Antibody Fv mutations against a DUF1059 domain-containing protein

Target, a DUF1059 domain-containing protein from the Terrabacteria group: MGMRAIDCECGRHLEAPDDEGLVRRVREHAERDHPEMGLGEEEARRMVAERGYSSTGDENVDPRAPSGA

Starting antibody Fv: VH: EVQLVESGGGVVQPGRSLRLSCAASGFTFSFYAMHWVRQAPGKGLEWVAVIWHDGSQKYYADSVKGRFTISRDNSKSTLYLQMNNLRAEDTAVYYCARELPNFGPPRSRPHYYLAYWGQGTLVTVSS VL: QSVLTQPPSVSAAPGQKVTISCSGSSSNIGSNAVSWYQQLPGTAPKLLIYDNNRRASGIPDRFSGSKSGTSATLGITGLQTGDEADYYCGTVDSSTYTGVFGGGTKLTVL

The predicted pose of the binder on its target:
């Protein structure tokens, strides 16, 4: 079972079981760590669709990655 | 209210050194790649150097390679440019610039979209 | 000599449209996204367009960008006298990971 993922240039790795979850994690990260972006839901969906990738379920979680919880 | 404030410019003789600083505020400095760009009087923009958010990689324009060193201190939110063996052609306004953050697959490099610029500091290399 | 080639100047009347070209190579524009910058007299540059065609925050939709092959184009419609400035294209060179700019284009609105 694969995950959907996207990496921020700041070094954070974000992932979720599906694109809906990933969009939420992208927005949460941007609001917390890049608030000046003013990232809206529609732009986050476009980022995930255009720049997101699928990963296997067996990749190690980077200790510095944001919590998925 | 992202702010970038350069300092350290001045008039120096050829062969001398200067160190430029760029004080950053209004954002988390350690999240962003940072750049130096210069502009000789009456001329266009010339990209000088980049340093990754964690300092792990640095790249330089050929015109400054071996003479200039970019560095950062993330605990002080400060970007530096050490300029050694200065030449007349290094005369320019030096800007620091911060990238626009982006998202994508792993091993993505900084995209070099320079979204925020300081007002620059003038370096004049003159006999 | 700039790595990317732009016309040194362009001009058009208020209300009209202008395009500014930027020509590079396979290792720069051909492999990487293009950004565009406006520099008003006596000021620092300002990001207009990134990722070939996306407007930066606060940039009106009369500014547009496109890329084809090893060339990029900035379009400005509804020209205003306040658009008189120097315009630069920028990108990265994939072989050296160095930034590159065009030589700049002076836009005159007359």
């Amino acid at each position: 079972m694969g995950m959907r993922a996207i990496d921020c240039e700041c070094g954070r790795h974000l992932e979720a079981p599906d694109d809906e979850g990933l969009v939420r994690r992208v927005r949460e990260h941007a609001e917390r760590d890049h608030p000046e972006m003013g990232l809206g839901e529609e732009e986050a969906r476009r980022m995930v669709a255009e720049r997101g990738y699928s990963s296997t379920g067996d990749e190690n979680v980077d200790p510095r990655a944001p919590s998925g919880a | 209210e992202v702010q970038l404030v350069e300092s350290g410019g001045g008039v120096v003789q050829p062969g001398r050194s200067l160190r430029l600083s760029c004080a950053a505020s209004g954002f988390t400095f350690s999240f962003y790649a940072m750049h130096w760009v210069r502009q000789a009087p009456g001329k266009g923009l010339e990209w000088v150097a980049v340093i990754w958010h964690d300092g792990s990689q640095k790249y330089y324009a050929d015109s400054v390679k071996g003479r200039f060193t970019i560095s950062r201190d993330n605990s002080k939110s400060t970007l530096y440019l050490q300029m050694n063996n200065l030449r007349a052609e290094d005369t320019a306004v030096y800007y620091c610039a911060r990238e626009l953050p982006n998202f994508g697959p792993p091993r993505s490099r900084p995209h070099y979209y320079l979204a925020y610029w300081g007002q620059g500091t003038l370096v004049t290399v003159s006999s | 000599q700039s790595v990317l080639t732009q016309p040194p100047s362009v001009s058009a009347a208020p209300g009209q449209k202008v395009t500014i070209s930027c020509s590079g190579s396979s290792s720069n524009i051909g492999s990487n996204a293009v950004s565009w910058y406006q520099q008003l007299p006596g000021t620092a540059p300002k990001l207009l367009i990134y990722d070939n065609n996306r407007r930066a925050s606060g940039i009106p939709d009369r500014f547009s960008g496109s890329k084809s092959g090893t060339s990029a184009t900035l379009g400005i419609t509804g020209l205003q006298t306040g658009d008189e400035a120097d315009y630069y294209c920028g990108t990265v060179d994939s072989s050296t990971y160095t930034g590159v700019f065009g030589g700049g284009t002076k836009l005159t609105v007359l």

Binder residues carry the prefix H: (heavy chain) or L: (light chain), and target residues have none. Numbering runs sequentially along each chain rather than following an antibody scheme. All structures and outcomes here come from computational prediction, and none is confirmed by experiment.

The site combines a target strand (Ile6, Asp7, Cys8), the adjoining loop (Glu9, Cys10) and nearby helices. In the starting model, CDR-H3 makes backbone hydrogen bonds with Asp7 and Glu9 and sets H:Phe103 among Ile6, Cys8, His29, Met37 and Met47. CDR-H1 meets Cys10 and His34. H:Arg98 forms a salt bridge with Glu36, while in CDR-L2, L:Asp51 pairs with Arg51 and L:Arg54 with Glu43.

Trial 1. H:Phe31→Leu + H:Phe103→Leu is predicted to impair binding. In CDR-H1, position 31 trades Cys10 for Asp33. H:Leu103 keeps most of its hydrophobic neighbors and adds a backbone hydrogen bond to Arg51, but no longer reaches His29. Leucine may fill this pocket less well than a ring, though either mutation could be responsible. The starting design stays.

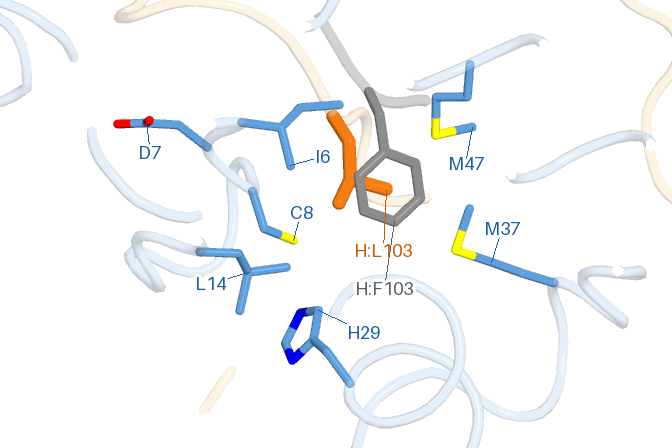
H:Phe103→Leu among Ile6, Cys8, His29, Met37 and Met47, with the old side chain gray, the new one orange and target residues blue. Here and below, any dashes link polar atoms that lie close in one sampled model; the discussion ignores those that don't recur across predictions.

Trial 2. H:Glu99→Gln + H:Tyr116→Leu, both in CDR-H3, outperforms the starting design in silico. H:Glu99 holds a negative charge near Glu9, whereas the neutral amide of glutamine hydrogen-bonds to it. Position 116 gives up only a marginal contact with Glu36, against which H:Tyr32 and H:Arg98 now settle. Relief of charge repulsion is a plausible reason, though the mutations are not tested separately. Both are carried forward.

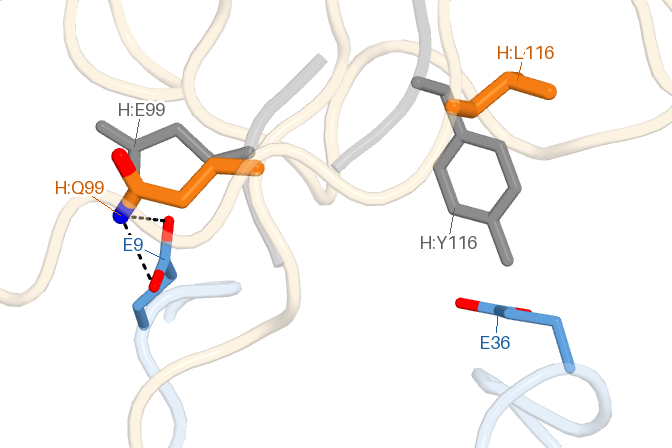
H:Glu99→Gln + H:Tyr116→Leu, shown with Glu9 and Glu36.

Trial 3. H:Asn102→Thr + H:Gly104→Asp underperforms the best design so far in silico by a wide margin. Threonine preserves the backbone bonds to Glu9. H:Asp104 gains a salt bridge with Arg51, but sits near the like charge of Glu9 and loses glycine's backbone pairing with Asp7. The pose shifts, parting H:Pro101 from Met37 and H:Pro105 from Tyr53. Pairing with the strand may depend on glycine's small size and flexibility. The pair is dropped.

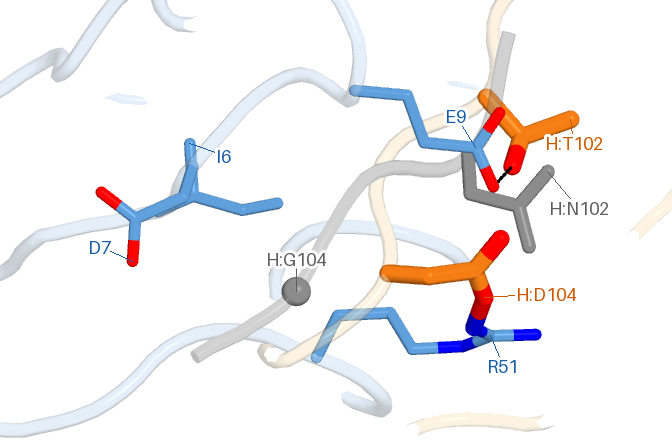
H:Asn102→Thr + H:Gly104→Asp, shown with Ile6, Asp7, Glu9 and Arg51.

Trial 4. H:Phe31→Trp + H:His53→Asn is computed to be unfavorable. Tryptophan touches the same Cys10, Asp33 and His34 as phenylalanine. In CDR-H2, asparagine keeps the hydrogen bond to the Glu9 backbone but loses histidine's contact with Cys10. The binder shifts, picking up Gly68 and Ala69 at the target's tail, which apparently does not repay the hydrogen bond and packing lost at Glu36. Neither mutation is kept.

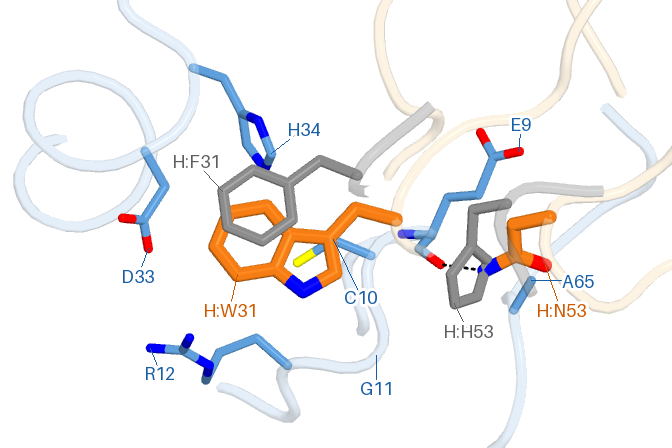
H:Phe31→Trp + H:His53→Asn, shown with Glu9, Cys10, Asp33 and His34.

Trial 5. H:Tyr32→Phe + L:Asp51→Val is expected to give a much weaker binder. H:Tyr32 lies against His34 and Glu36 and hydrogen-bonds to both, and L:Asp51 pairs with Arg51. Phenylalanine lacks the hydroxyl and valine the charge, so polar anchors are probably removed from both chains at once. The complex cannot be modelled reliably, leaving the new contacts unknown, and the pair is set aside.

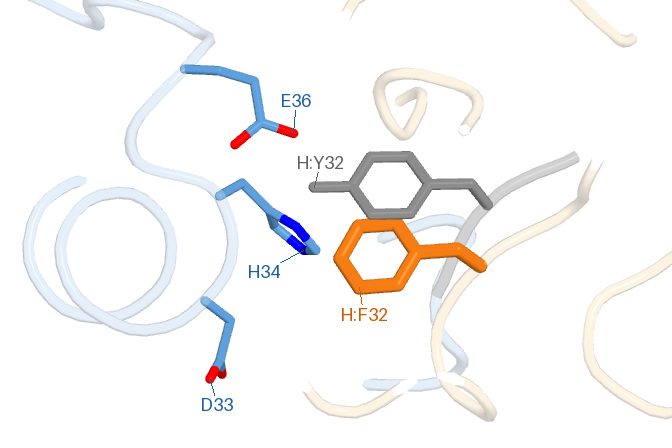
H:Tyr32→Phe, shown with Asp33, His34 and Glu36.

Trial 6. H:Tyr32→Leu + H:Pro106→Trp is predicted to impair binding severely. Leucine offers His34 and Glu36 neither a ring nor a hydroxyl. Tryptophan replaces a compact proline that rests on Asp7 and Tyr53 and may help shape CDR-H3. No dependable pose emerges to show which change matters more. Both original residues stay.

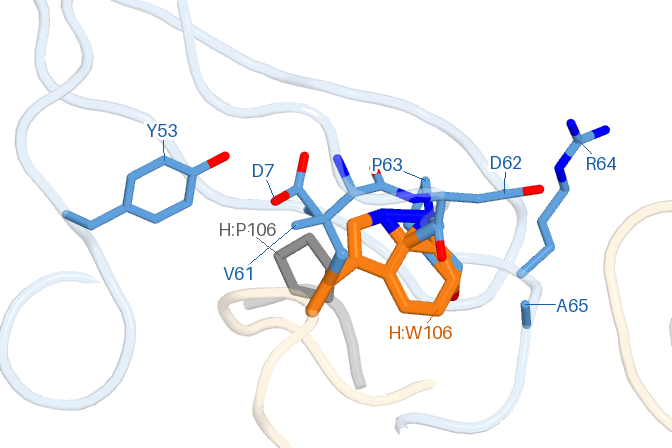
H:Pro106→Trp, shown with Asp7, Tyr53 and the stretch from Val61 to Ala65.

Trial 7. H:Asn102→Gly + H:Pro106→His underperforms in silico. Glycine retains the backbone bonds to Glu9 but has no side chain to lay against it. H:His106 makes a backbone hydrogen bond to Asp7 in place of proline's packing with Asp7 and Tyr53. New hydrogen bonds from H:His111 to Glu9 and L:Tyr50 to Glu43 seem not to offset the lost packing and a potentially looser loop. The pair is dropped.

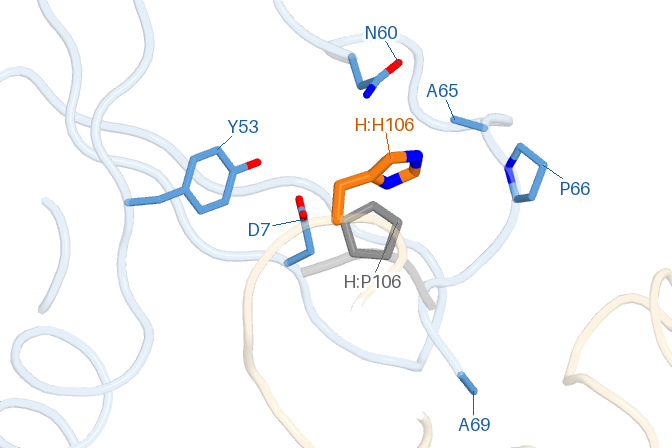
H:Pro106→His, shown with Asp7, Tyr53, Asn60 and Ala65.

Trial 8. H:Arg107→Asp + H:Tyr113→Phe is computed to be about neutral. Position 107 has no lasting target contact with either charge, and position 113 loses only a glancing contact with Arg51. These CDR-H3 side chains appear to lie outside the working interface. The best design so far is unchanged.

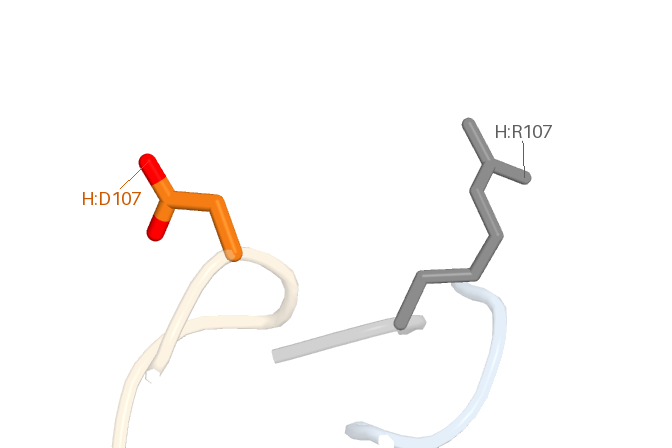
H:Arg107→Asp, with the old binder laid onto the new pose and no target residue near enough to draw.

Trial 9. H:Leu100→Arg + H:Asn102→Glu is predicted to improve binding. Leucine only grazes Glu9 and Met37, whereas arginine lies along Met37, hydrogen-bonds to its backbone and forms a salt bridge with Glu43. H:Glu102 keeps the backbone bonds to Glu9 and adds a salt bridge with Arg51. L:Tyr50 also engages Glu43, and L:Arg54 pairs with Glu42. Each new side chain finds an opposite charge, which likely explains their joint benefit. Both are carried forward.

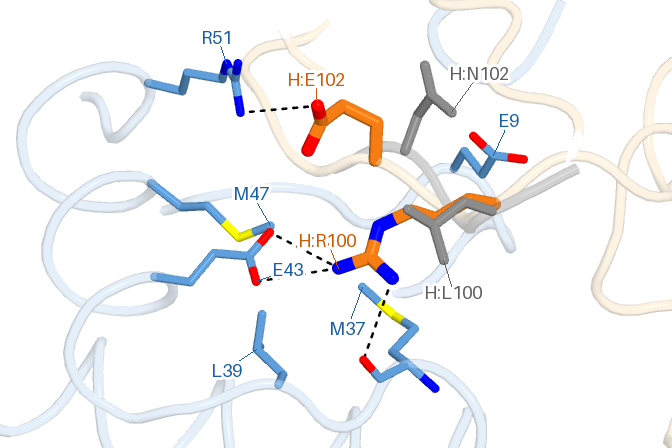
H:Leu100→Arg + H:Asn102→Glu, shown with Glu9, Met37, Glu43 and Arg51.

Trial 10. H:Tyr32→Phe + H:Pro106→Glu is computed to be strongly unfavorable. The tyrosine hydroxyl that serves His34 and Glu36 is removed again, and an acid replaces the proline beside Asp7, where it could be repelled. The model cannot place the binder with confidence, so both explanations are inferred from the old contacts. Neither mutation is kept.

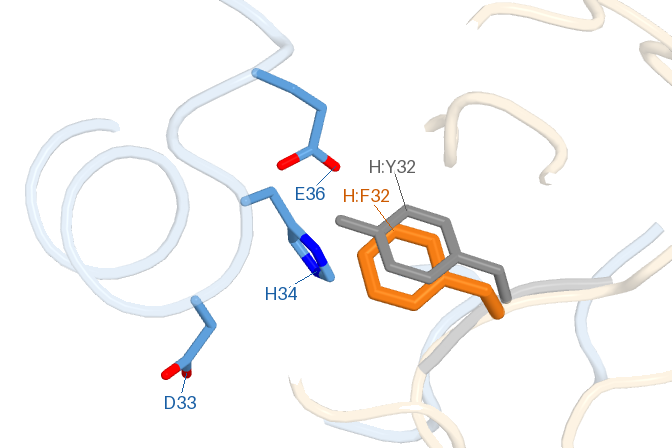
H:Tyr32→Phe, shown with Asp33, His34 and Glu36.

Trial 11. H:Tyr59→Ile + H:Pro106→Tyr is expected to yield a far weaker binder. Position 59, in CDR-H2, only skims the target's tail before and after. Like histidine earlier, H:Tyr106 exchanges packing with Asp7 and Tyr53 for a backbone hydrogen bond to Asp7. H:Trp52 and H:Gln57 gain tail contacts. Loss of proline is the likelier cause, although the contacts alone do not explain so large a drop. The pair is discarded.

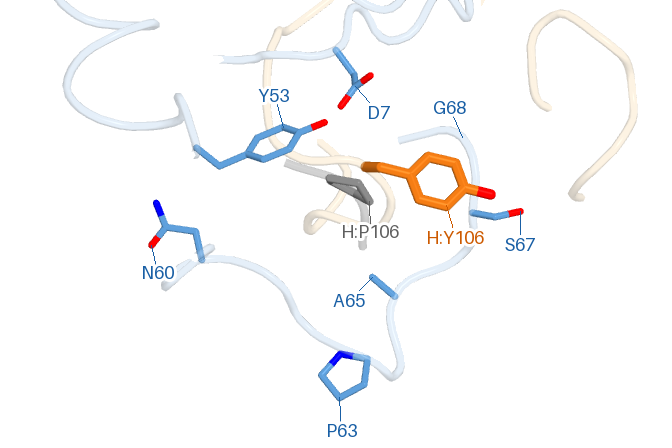
H:Pro106→Tyr, shown with Asp7, Tyr53, Asn60 and Pro63.

Trial 12. H:Pro105→Glu + H:Arg107→Phe underperforms in silico. H:Pro105 touches Arg51 and Tyr53, while glutamate keeps only Tyr53 and forms no salt bridge with the arginine. Position 107 remains peripheral. H:Glu102 gains packing with Arg51 and H:His111 a backbone bond to Glu9, so the contacts give no clear verdict, but an unpaired acid at 105 may be costly. The pair is dropped.

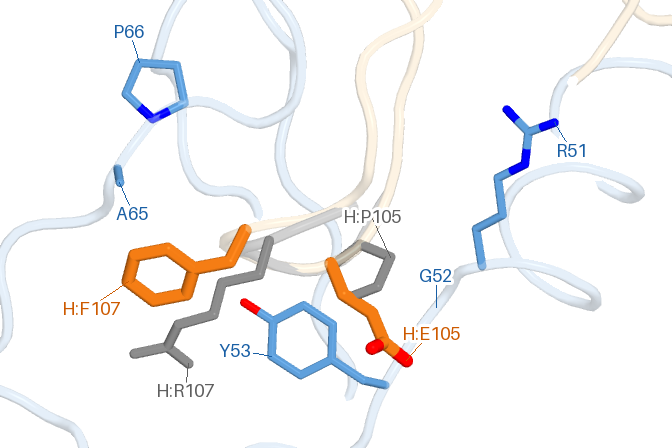
H:Pro105→Glu + H:Arg107→Phe, shown with Arg51, Tyr53, Ala65 and Pro66.

Trial 13. H:Phe31→Gln + H:Pro105→Asn is expected to give a stronger binder. H:Gln31 lets go of Cys10 but stays against Asp33 and His34, polar neighbors that may suit an amide. H:Asn105 keeps Tyr53 and hydrogen-bonds to the Arg51 backbone, which a proline side chain cannot do. H:His111 gains hydrogen bonds to Glu9 and H:Glu102 nestles against Arg51, while H:His53 loses its bond to the Glu9 backbone and L:Tyr50 its packing with Glu43. The credit cannot be divided, and both mutations are carried forward.

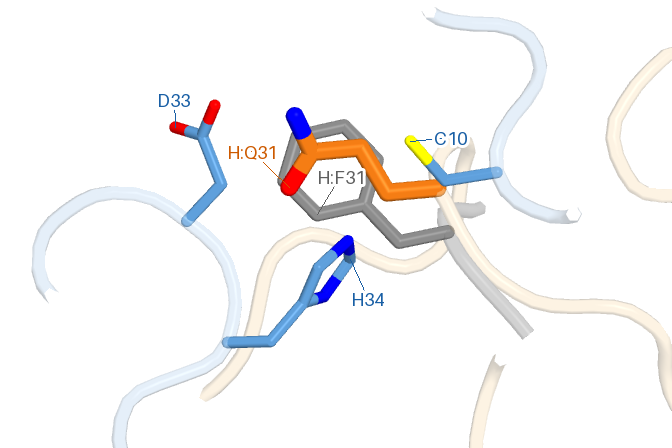
H:Phe31→Gln, shown with Cys10, Asp33 and His34.

Trial 14. H:Glu102→Ile + H:Phe103→Met is predicted to impair binding greatly. Isoleucine holds the backbone bonds to Glu9 but gives up the salt bridge and packing with Arg51. Methionine occupies much of the phenylalanine pocket, which by now includes Val26, yet loses Met37 and the backbone bond to Arg51. Releasing Arg51 at both positions probably contributes to the drop. Neither mutation is kept.

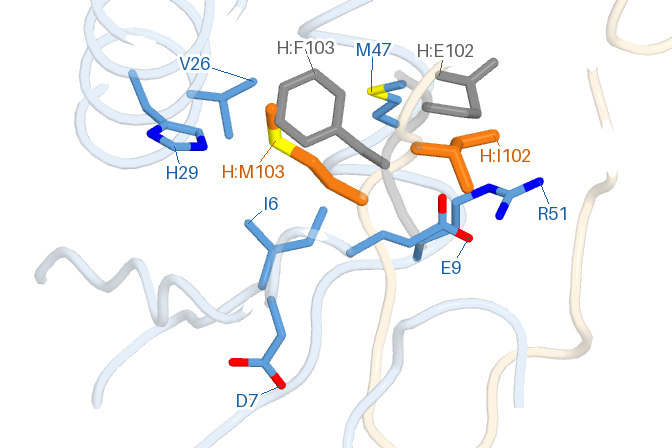
H:Glu102→Ile + H:Phe103→Met, shown with Ile6, Glu9, Val26, His29, Met47 and Arg51.

Trial 15. H:Glu102→Lys + H:Asn105→Glu is computed to be highly unfavorable. Lysine puts a positive charge where glutamate pairs with Arg51, and the acid at 105 cannot donate asparagine's side-chain hydrogen bond to the Arg51 backbone. Both changes could disrupt the hold on that residue, but the predicted pose is too uncertain to confirm it. The pair is discarded.

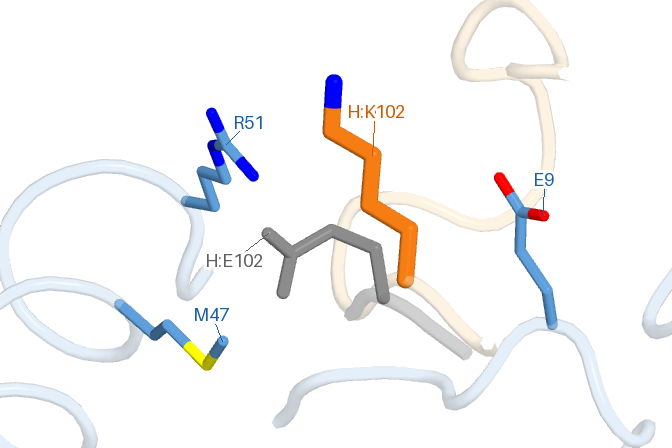
H:Glu102→Lys, shown with Glu9, Met47 and Arg51.

Trial 16. H:Gln31→Asp + H:Phe103→Met is expected to make a weaker binder. H:Asp31 finds a salt bridge with Arg12 but sits close to the like charge of Asp33. H:Met103 misses His29 and Met37, and L:Asp51 loses its salt bridge with Arg51. Methionine again seems an incomplete substitute for the ring. The drop is smaller than in trial 14, which hints that H:Ile102 costs more than H:Asp31. The best design so far stands.

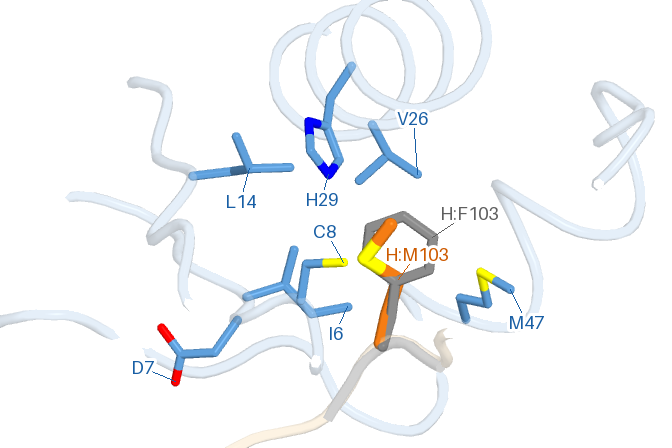
H:Phe103→Met, shown with Ile6, Cys8, Val26, His29 and Met47.

Trial 17. H:Gln31→Glu + H:Tyr32→Trp underperforms heavily in silico. H:Glu31 leaves Asp33 and His34 for Cys10, perhaps repelled by the aspartate. Tryptophan still touches His34 but loses tyrosine's hydrogen bonds and its contact with Glu36. H:Arg98 packing with Glu36, the H:Arg100 bond to the Met37 backbone and the H:His111 backbone bond to Glu9 also disappear, suggesting a disturbance that spreads into CDR-H3. The pair is dropped.

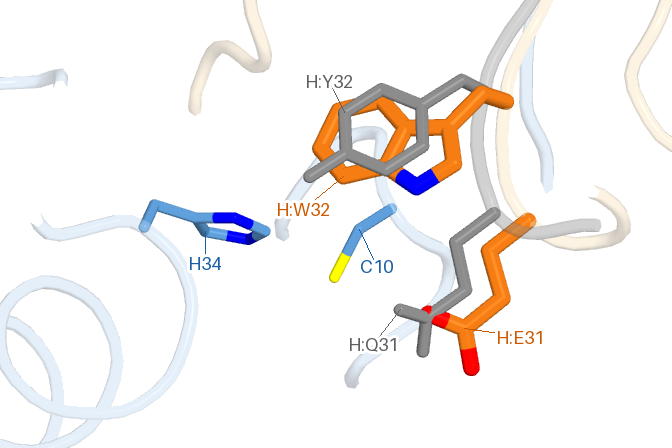
H:Gln31→Glu + H:Tyr32→Trp, shown with Cys10 and His34, the old binder laid onto the new pose.

The best design overall comes from trial 13 and carries H:Phe31→Gln + H:Glu99→Gln + H:Leu100→Arg + H:Asn102→Glu + H:Pro105→Asn + H:Tyr116→Leu. Its interface is modelled with confidence, and it is predicted to bind far better than the start.

Final sequence: VH: EVQLVESGGGVVQPGRSLRLSCAASGFTFSQYAMHWVRQAPGKGLEWVAVIWHDGSQKYYADSVKGRFTISRDNSKSTLYLQMNNLRAEDTAVYYCARQRPEFGNPRSRPHYYLALWGQGTLVTVSS VL: QSVLTQPPSVSAAPGQKVTISCSGSSSNIGSNAVSWYQQLPGTAPKLLIYDNNRRASGIPDRFSGSKSGTSATLGITGLQTGDEADYYCGTVDSSTYTGVFGGGTKLTVL

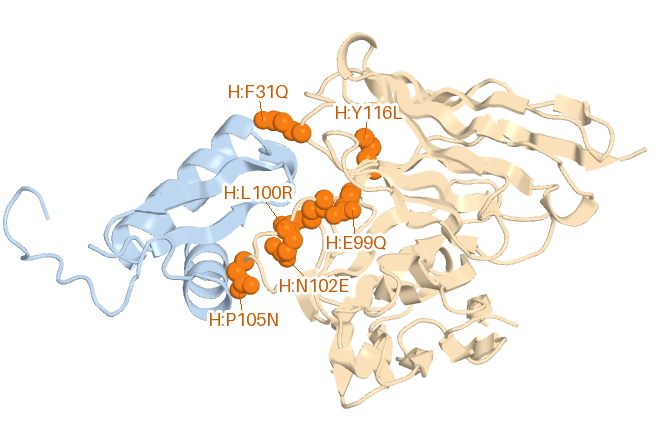
The whole final complex, with the target pale blue, the binder pale orange and side chains that differ from the start as orange spheres.

Because every trial pairs mutations, preferences at single positions are inferences. The predictions favor a CDR-H3 that pairs its backbone with Asp7 and Glu9, keeps glycine at H:104 and proline at H:106, and places phenylalanine at H:103 among Ile6, Cys8, Val26, His29, Met37 and Met47. In CDR-H1 they favor tyrosine at H:32, whose ring and hydroxyl engage His34 and Glu36 alongside the H:Arg98 salt bridge.

Around this core, they favor neutral amides at H:31 beside Asp33, at H:99 facing Glu9 and at H:105 facing the Arg51 backbone. Arginine suits H:100, where it holds Met37, although its Glu43 salt bridge is absent from the final model. Acids at H:102 and L:51 meet the charge of Arg51.

The predictions argue against replacing H:Tyr32 or H:Pro106, putting leucine or methionine at H:103, placing acids at H:31, H:99, H:104 or H:105, and removing or reversing the charge of H:Glu102. New contacts with the target's tail do not make up for losses at the main site.